Designing a Small Binder for an Ignisphaera Proteasome Assembly Chaperone Family Protein

How does a small helical protein cover a greasy surface while accommodating the charges around its edge? That is the problem posed by this site on a proteasome assembly chaperone family protein from Ignisphaera. Its helices and strands present aliphatic and aromatic side chains, bordered by acidic and basic ones. All structures and outcomes here are computed predictions, and none comes from a laboratory measurement.

The target sequence is: MKGYKVNIVKPISFNTKPVLVTGFHGYGAVGYLATRYMVSKLGMELIGFIETPFTVDFTSVEEYGFSKPHEIFAKQLNDIGVIVVLNRVNPERRFISSYVKAFIDIVMNFNVDEVFLIGGLDMRFREGVEEFRWLKTKSSKRELNAPYFIRGAYIVGPLASLILALNEYNIPATTNFSIYRT

The 66-residue starting binder is: MLDEIFRELEKYMNPEIFADFIVGISVFVAKYGEDDYERFFEFLRRFLRRHGLEDFFDDFFDEFFD

This is the structural model for those sequences.
């Protein structure tokens, strides 16, 4: 059965265990916009992509050529290696399990130290003046200076699928949910 | 000028500064989207100050905010 598959076209080595950053469309498309902005401002290099199991009718003109739905960028930033998975579209729901496997393959193959996930939170769920809320997987030792995610509020979509898998695989990960106002 | 700031900023990046950078970028785009040059400079100044780095970047900010 076909599924999402990692394809590295330009090998890269890191001086230290890299971190991995990703996000998806959601409230205000915060995850997508933040990761795209980081790739652009940090001048990150395209090293590969997550190949879709179907023909996609979406692309754009970029400096490196025609974009793909799920691209992998990397750069060594002094004392930290960074990998970004840029999701220009959300993974197809019917193939979400294989997308998650492909993402975990990146974590394992690059010996990723920590994962950062980026999402948005609708302004209506803000309980004060916080600019974001956050959560972490059980193996993460990181603490962010903001209120933790709202107990009992649901997280849905590919972000939820990754949070659950990262937690199950004991991968240190944090997710920040920045407040978006429509 | 942003290219120059980011080339210099790379010299100071470590896991803790980068983790805070991720959150900062996320909050910024949630509020303003991508294309507010002046607000992005204000974000950068506050970010650098938070990490004790503002002095290393004074020349860039003086030129911009003069």
């Amino acid at each position: 059965m076909k599924g999402y598959k990692v394809n590295i076209v330009k090998p890269i080595s890191f001086n230290t265990k890299p971190v991995l950053v990703t996000g998806f469309h959601g409230y205000g498309a915060v995850g997508y916009l933040a990761t795209r902005y980081m790739v652009s401002k940090l001048g990150m290099e395209l090293i590969g992509f997550i190949e879709t199991p179907f023909t996609v009718d979406f692309t754009s003109v970029e400096e490196y050529g025609f974009s793909k739905p799920h691209e992998i960028f990397a750069k060594q930033l002094n004392d930290i290696g960074v990998i970004v998975v840029l999701n220009r579209v959300n993974p197809e729901r019917r193939f979400i399990s294989s997308y998650v496997k492909a993402f975990i393959d990146i974590v394992m193959n690059f010996n990723v130290d920590e994962v950062f996930l980026i999402g948005g939170l609708d302004m209506r769920f803000r309980e004060g003046v916080e600019e974001f809320r956050w959560l972490k997987t059980k193996s993460s030792k990181r603490e962010l200076n903001a209120p933790y995610f709202i107990r009992g509020a649901y997280i849905v979509g590919p972000l939820a699928s990754l949070i659950l898998a990262l937690n199950e695989y004991n991968i240190p990960a944090t997710t920040n949910f920045s407040i978006y106002r429509t | 000028m942003l290219d120059e700031i980011f080339r210099e900023l790379e010299k100071y990046m470590n896991p803790e500064i980068f983790a805070d950078f991720i959150v900062g970028i996320s909050v910024f785009v949630a509020k303003y989207g991508e294309d507010d040059y002046e607000r992005f400079f204000e974000f950068l100044r506050r970010f650098l100050r938070r990490h004790g780095l503002e002095d290393f970047f004074d020349d860039f900010f003086d030129e911009f905010f003069d």

The binder lays its second helix across the site, with help from its first helix and nearby loops. Each round mutates the parent, meaning the best design so far, and is compared with it. Mutations always refer to the binder.

1. What does F18L do in the binder's second helix? Predicted binding is unchanged, so the parent stays. Phe18 reaches the target's Val19, Val21, Met38, Leu77, Ile80 and Val82, whereas leucine keeps only Ile80 and Val82. Backbone hydrogen bonds from binder Lys11 and Met13 to the target's Asn78–Asp79 loop also disappear. The contacts do not explain why these losses cost so little.

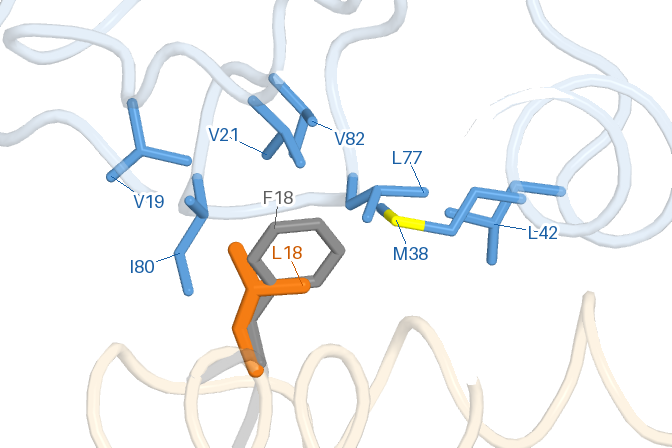
F18L is shown near target Val19, Val21, Met38, Leu77, Ile80 and Val82, with the old side chain gray, the new one orange and target residues blue. These views use one predicted model apiece and draw its polar contacts as dashes; some don't hold up in repeat predictions, and the text doesn't count them.

2. What happens with F28G, farther along that helix? It is predicted to destabilize the complex and is dropped. Phe28 only grazes target Tyr37, and glycine makes no lasting contact. Elsewhere, binder Asp3 and Arg46 gain salt bridges and Phe6 meets target Tyr37, while binder Ile22 and Lys31 lose packing. Glycine favors a flexible backbone and leaves a gap where the ring was, so the likely cost is a less stable helix.

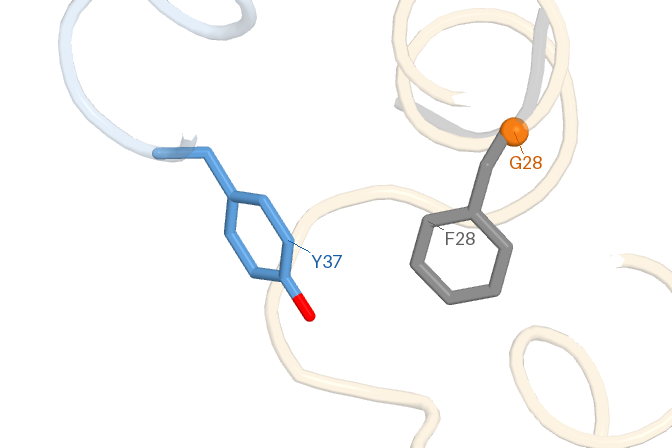
F28G is shown beside target Tyr37.

3. How does P15R/E34P fare, with a mutation at each end of the second helix? The pair is predicted to improve binding and becomes the parent. Pro15 touches only target Ile80. Arginine keeps that contact, adds Val19 and forms salt bridges with target Asp113 and Glu114, although it sits near the like charge of Arg142. In the binder's loop, Pro34 stays against target Tyr37 but gives up glutamate's contact with Leu33 and salt bridge with Arg36. The new charge pairing may help, as may a stiffer loop, but neither mutation is tested alone.

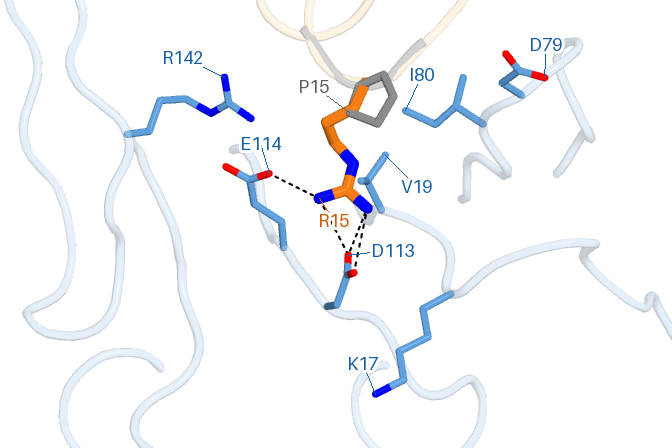
P15R is shown with target Val19, Ile80, Asp113, Glu114 and Arg142.

4. What follows from E10Q/V23I, in the first and second helices? The pair scores about level with the parent and is not kept. Gln10 trades glutamate's salt bridge with target Lys75 for a hydrogen bond, stays against Leu77, and also touches Leu42 and bonds to its backbone. Ile23 retains valine's contacts with target Phe132 and Asn176 and adds Leu144. A neutral polar group seems able to stand in for the charge, at least in this combination.

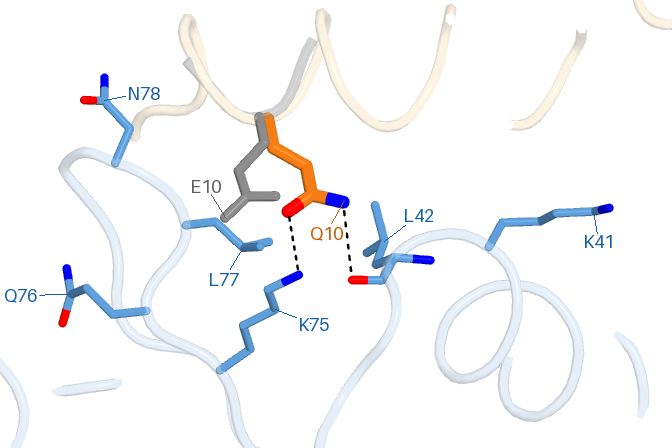
E10Q is shown near target Leu42, Lys75 and Leu77.

5. How does F18L behave now that Arg15 lies a helical turn away? Predicted binding is unchanged, and Phe18 stays. Leucine holds target Ile80 and Val82 but lets go of Val19, Val21 and Leu77. Binder Arg15 and Ile25 each shed some packing, while Met13 reaches target Ile80 and the Pro34 backbone bonds to target Tyr37. Such small adjustments may offset the missing ring.

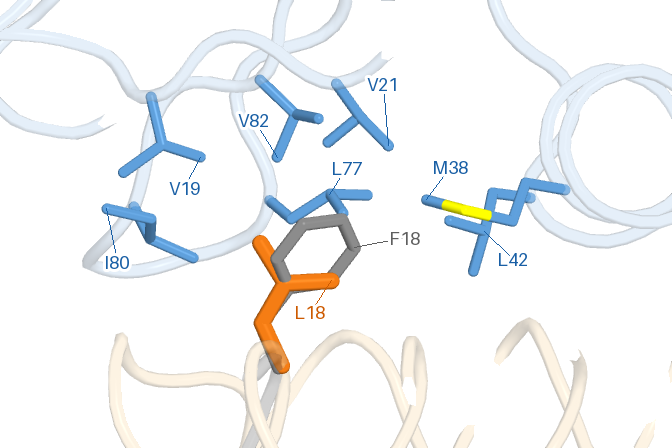
F18L is shown among target Val19, Val21, Leu77, Ile80 and Val82.

6. What does V23I do alone? It is expected neither to help nor to hurt, and it is not adopted. Isoleucine's extra carbon extends the contact from target Phe132 and Asn176 to Leu144. There appears to be room for it, but touching more of the target does not automatically raise predicted affinity.

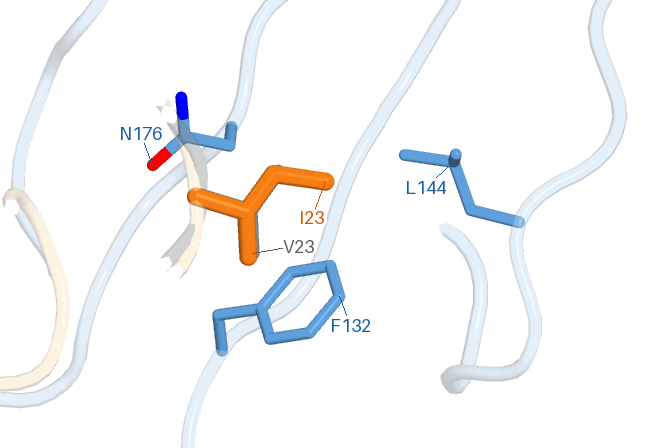
V23I is shown with target Phe132, Leu144 and Asn176.

7. And I22V, the reverse exchange at the neighboring position? The score hardly moves, leaving the parent in place. Ile22 sits among target Val21, Met38, Phe116 and Ile118, and valine keeps all but Phe116. Binder Phe18 now touches that ring, which suggests that neighbors in a hydrophobic cluster can cover for one another.

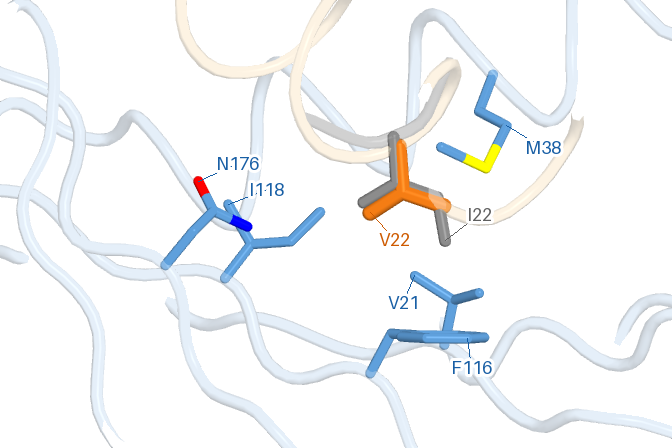
I22V is shown among target Val21, Met38, Phe116 and Ile118.

8. What comes of V23I/F60Y? Predicted binding is unchanged, and neither mutation is carried forward. Ile23 again adds target Leu144 to valine's contacts. Position 60, in the binder's fourth helix, has no persistent contact with the target as either phenylalanine or tyrosine, so the added hydroxyl probably has little bearing on the interface.

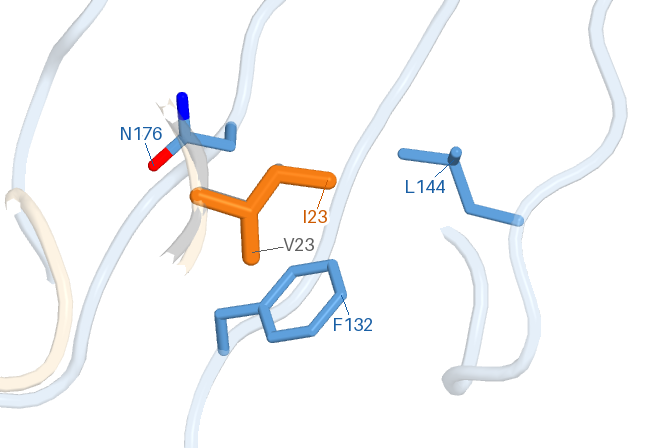
V23I is shown beside target Phe132, Leu144 and Asn176.

9. What is the effect of S26Y, in the middle of the binding helix? It is predicted to impair binding severely and is rejected. Ser26 makes a hydrogen bond to target Asn176. Tyrosine loses it, presses against target Ile118, Phe132, Asn176 and Ser178, and makes a backbone hydrogen bond to Ser178. Around it, binder Ile22 loses target Val21, Val23 loses Asn176, and Val27 loses its own bond to Ser178. The ring probably demands more space than exists, disturbing the fit of the helix.

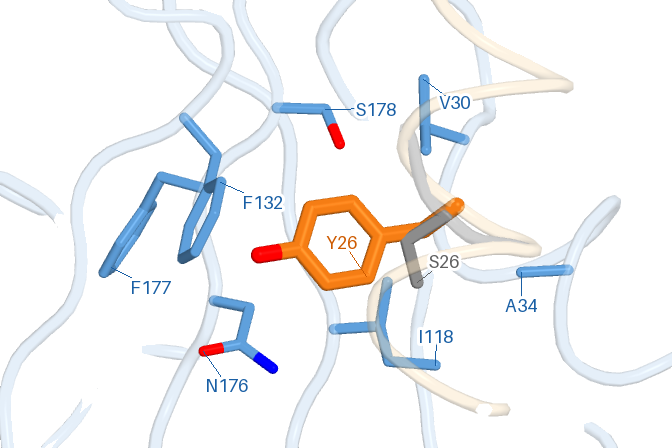
S26Y is shown with target Ile118, Phe132, Asn176 and Ser178.

10. What if F18L/I22V are made together? The design is neither superior nor inferior by the score, so the parent stands. Leu18 keeps only target Ile80 and Val82, while Val22 retains all of isoleucine's partners, including Phe116. Binder Met13 gains target Ile80 as Arg15 loses Val19. The patch seems to accept smaller side chains at both positions when they remain hydrophobic.

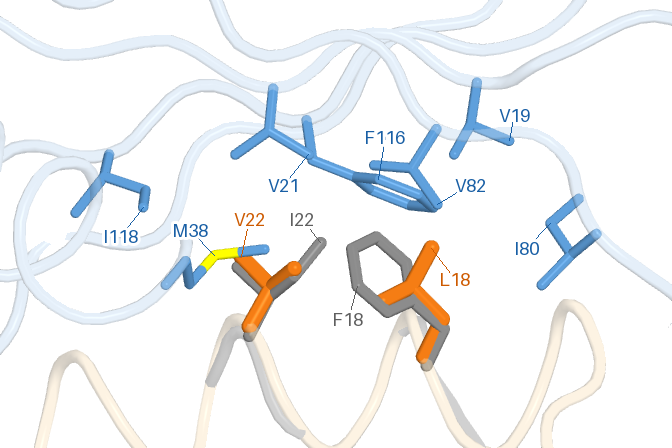
F18L/I22V is shown with target Val19, Val21, Met38, Ile80, Val82, Phe116 and Ile118.

11. How does N14L play out in the loop before the second helix? This mutation is expected to hurt, and Asn14 is retained. Asparagine only brushes target Asp79 and Ile80. Leucine rests against Asp79, a poor partner for a greasy group, and the backbone hydrogen bond between binder Met13 and Asp79 is lost. Asparagine often caps the start of a helix, so it may be shaping this loop in a way leucine cannot.

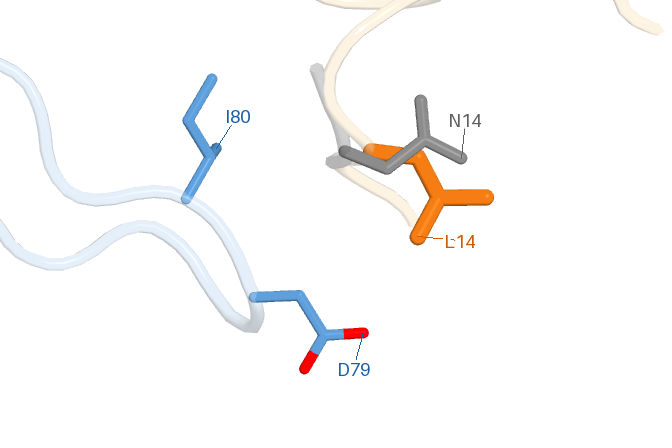
N14L is shown beside target Asp79 and Ile80.

12. What does R15Y/E16D do at the start of that helix? Predicted binding is unchanged, and the parent is kept. Tyr15 preserves contact with target Val19 and Ile80, leans on Glu114, and replaces the salt bridges to Asp113 and Glu114 with hydrogen bonds. The shorter Asp16 loses glutamate's salt bridge with target Arg142 and has no lasting partner. Removing the repulsion between binder Arg15 and target Arg142 may balance these losses, though the paired mutations leave that uncertain.

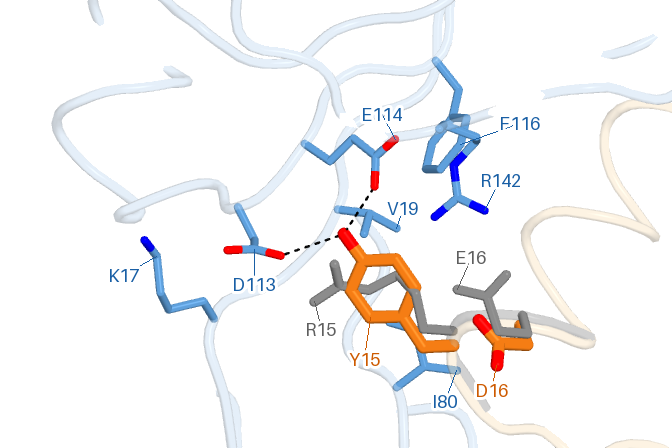
R15Y/E16D is shown with target Val19, Ile80, Asp113, Glu114 and Arg142.

13. Where does F40A, in the binder's third helix, lead? It is predicted to stabilize the complex, and this design becomes the parent. Phe40 lies against target Tyr37, which alanine scarcely reaches. Binder Phe6 now meets that tyrosine, Asp3 forms a salt bridge with target Lys41, and Ile25 touches target Met38. Removing the ring may let the binder settle more comfortably. The Asp3 and Phe6 contacts also arise with F28G, however, so they alone do not guarantee a gain.

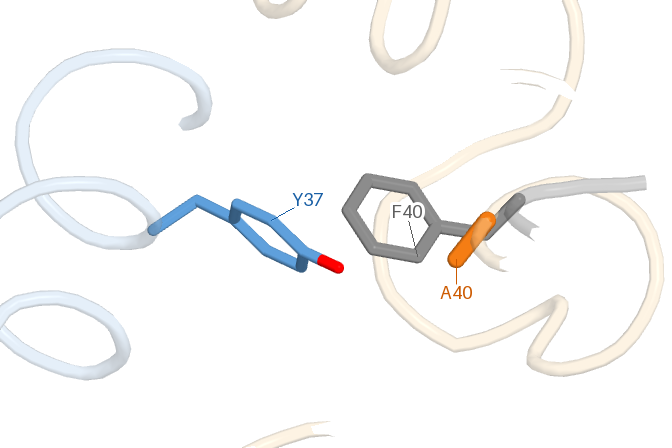
F40A is shown beside target Tyr37.

14. How does F18L/I22V fare alongside Ala40? It makes no clear difference to predicted binding and is set aside. Val22 keeps isoleucine's contacts, Leu18 withdraws from target Val19, Val21 and Leu77, and binder Arg15 loses Val19. The tolerance for smaller hydrophobic residues appears to carry over to this parent.

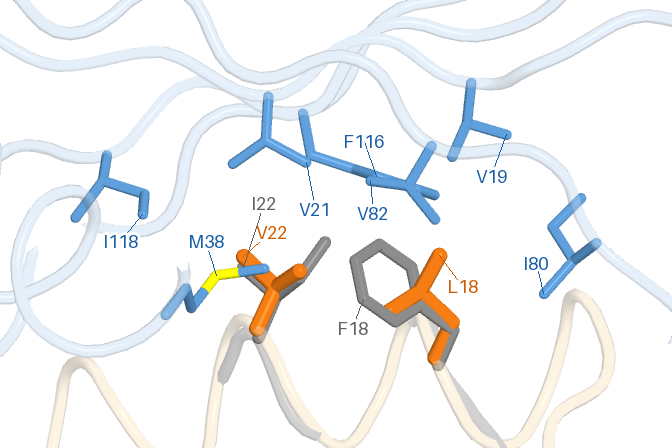
F18L/I22V is shown among target Val19, Val21, Met38, Ile80, Val82, Phe116 and Ile118.

15. What about F18L alone on this parent? Predicted binding is again unchanged, so Phe18 remains. Leucine retains only target Ile80 and Val82, and binder Arg15 slips away from target Val19. Since the retained contacts recur with leucine on every parent, they may be the main job of position 18.

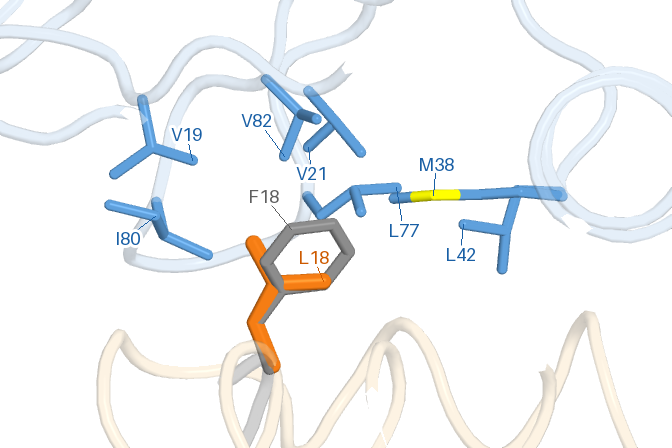
F18L is shown near target Val19, Val21, Leu77, Ile80 and Val82.

The best design carries P15R/E34P/F40A. It is far superior to the start by the score, and its interface is predicted with confidence.

Its sequence is: MLDEIFRELEKYMNREIFADFIVGISVFVAKYGPDDYERAFEFLRRFLRRHGLEDFFDDFFDEFFD

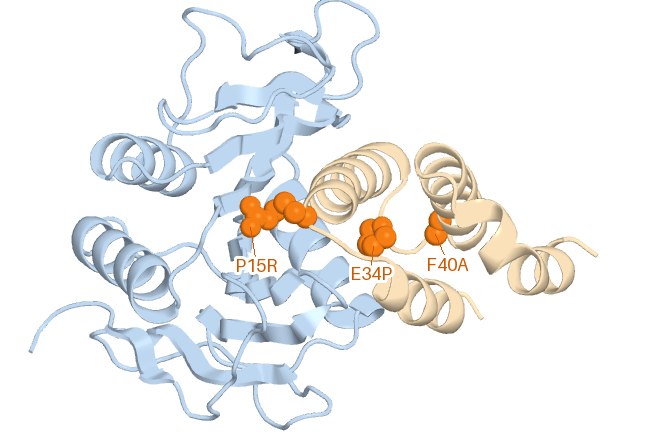
The final complex is shown with the target pale blue, the binder pale orange and the side chains that differ from the start as orange spheres.

What, then, does this target want? The predictions favor a hydrophobic face on the binder's second helix. Binder positions 18, 21 and 22 cover the patch formed by target Val21, Met38, Leu42, Ile80, Val82 and Phe116. Positions 25 and 29 meet target Ala34 and Tyr37, while 23 and 27 meet target Phe132. Size is negotiable where tested: phenylalanine or leucine serves at 18, and isoleucine or valine at 22 and 23. Within this face, the small, polar Ser26 is favored opposite target Asn176.

At the rim, the predictions favor polar groups matched to the target's charges: binder Asp3 to Lys41, Glu10 to Lys75, Arg15 to Asp113 and Glu114, Glu16 to Arg142, and Lys31 to Glu131. Hydrogen bonds appear able to substitute at 10 and 15. The favored design also has proline at 34, adopted together with Arg15, and alanine at 40. The changes to avoid are glycine at 28, leucine in place of Asn14 and, above all, a bulky ring like tyrosine's at 26.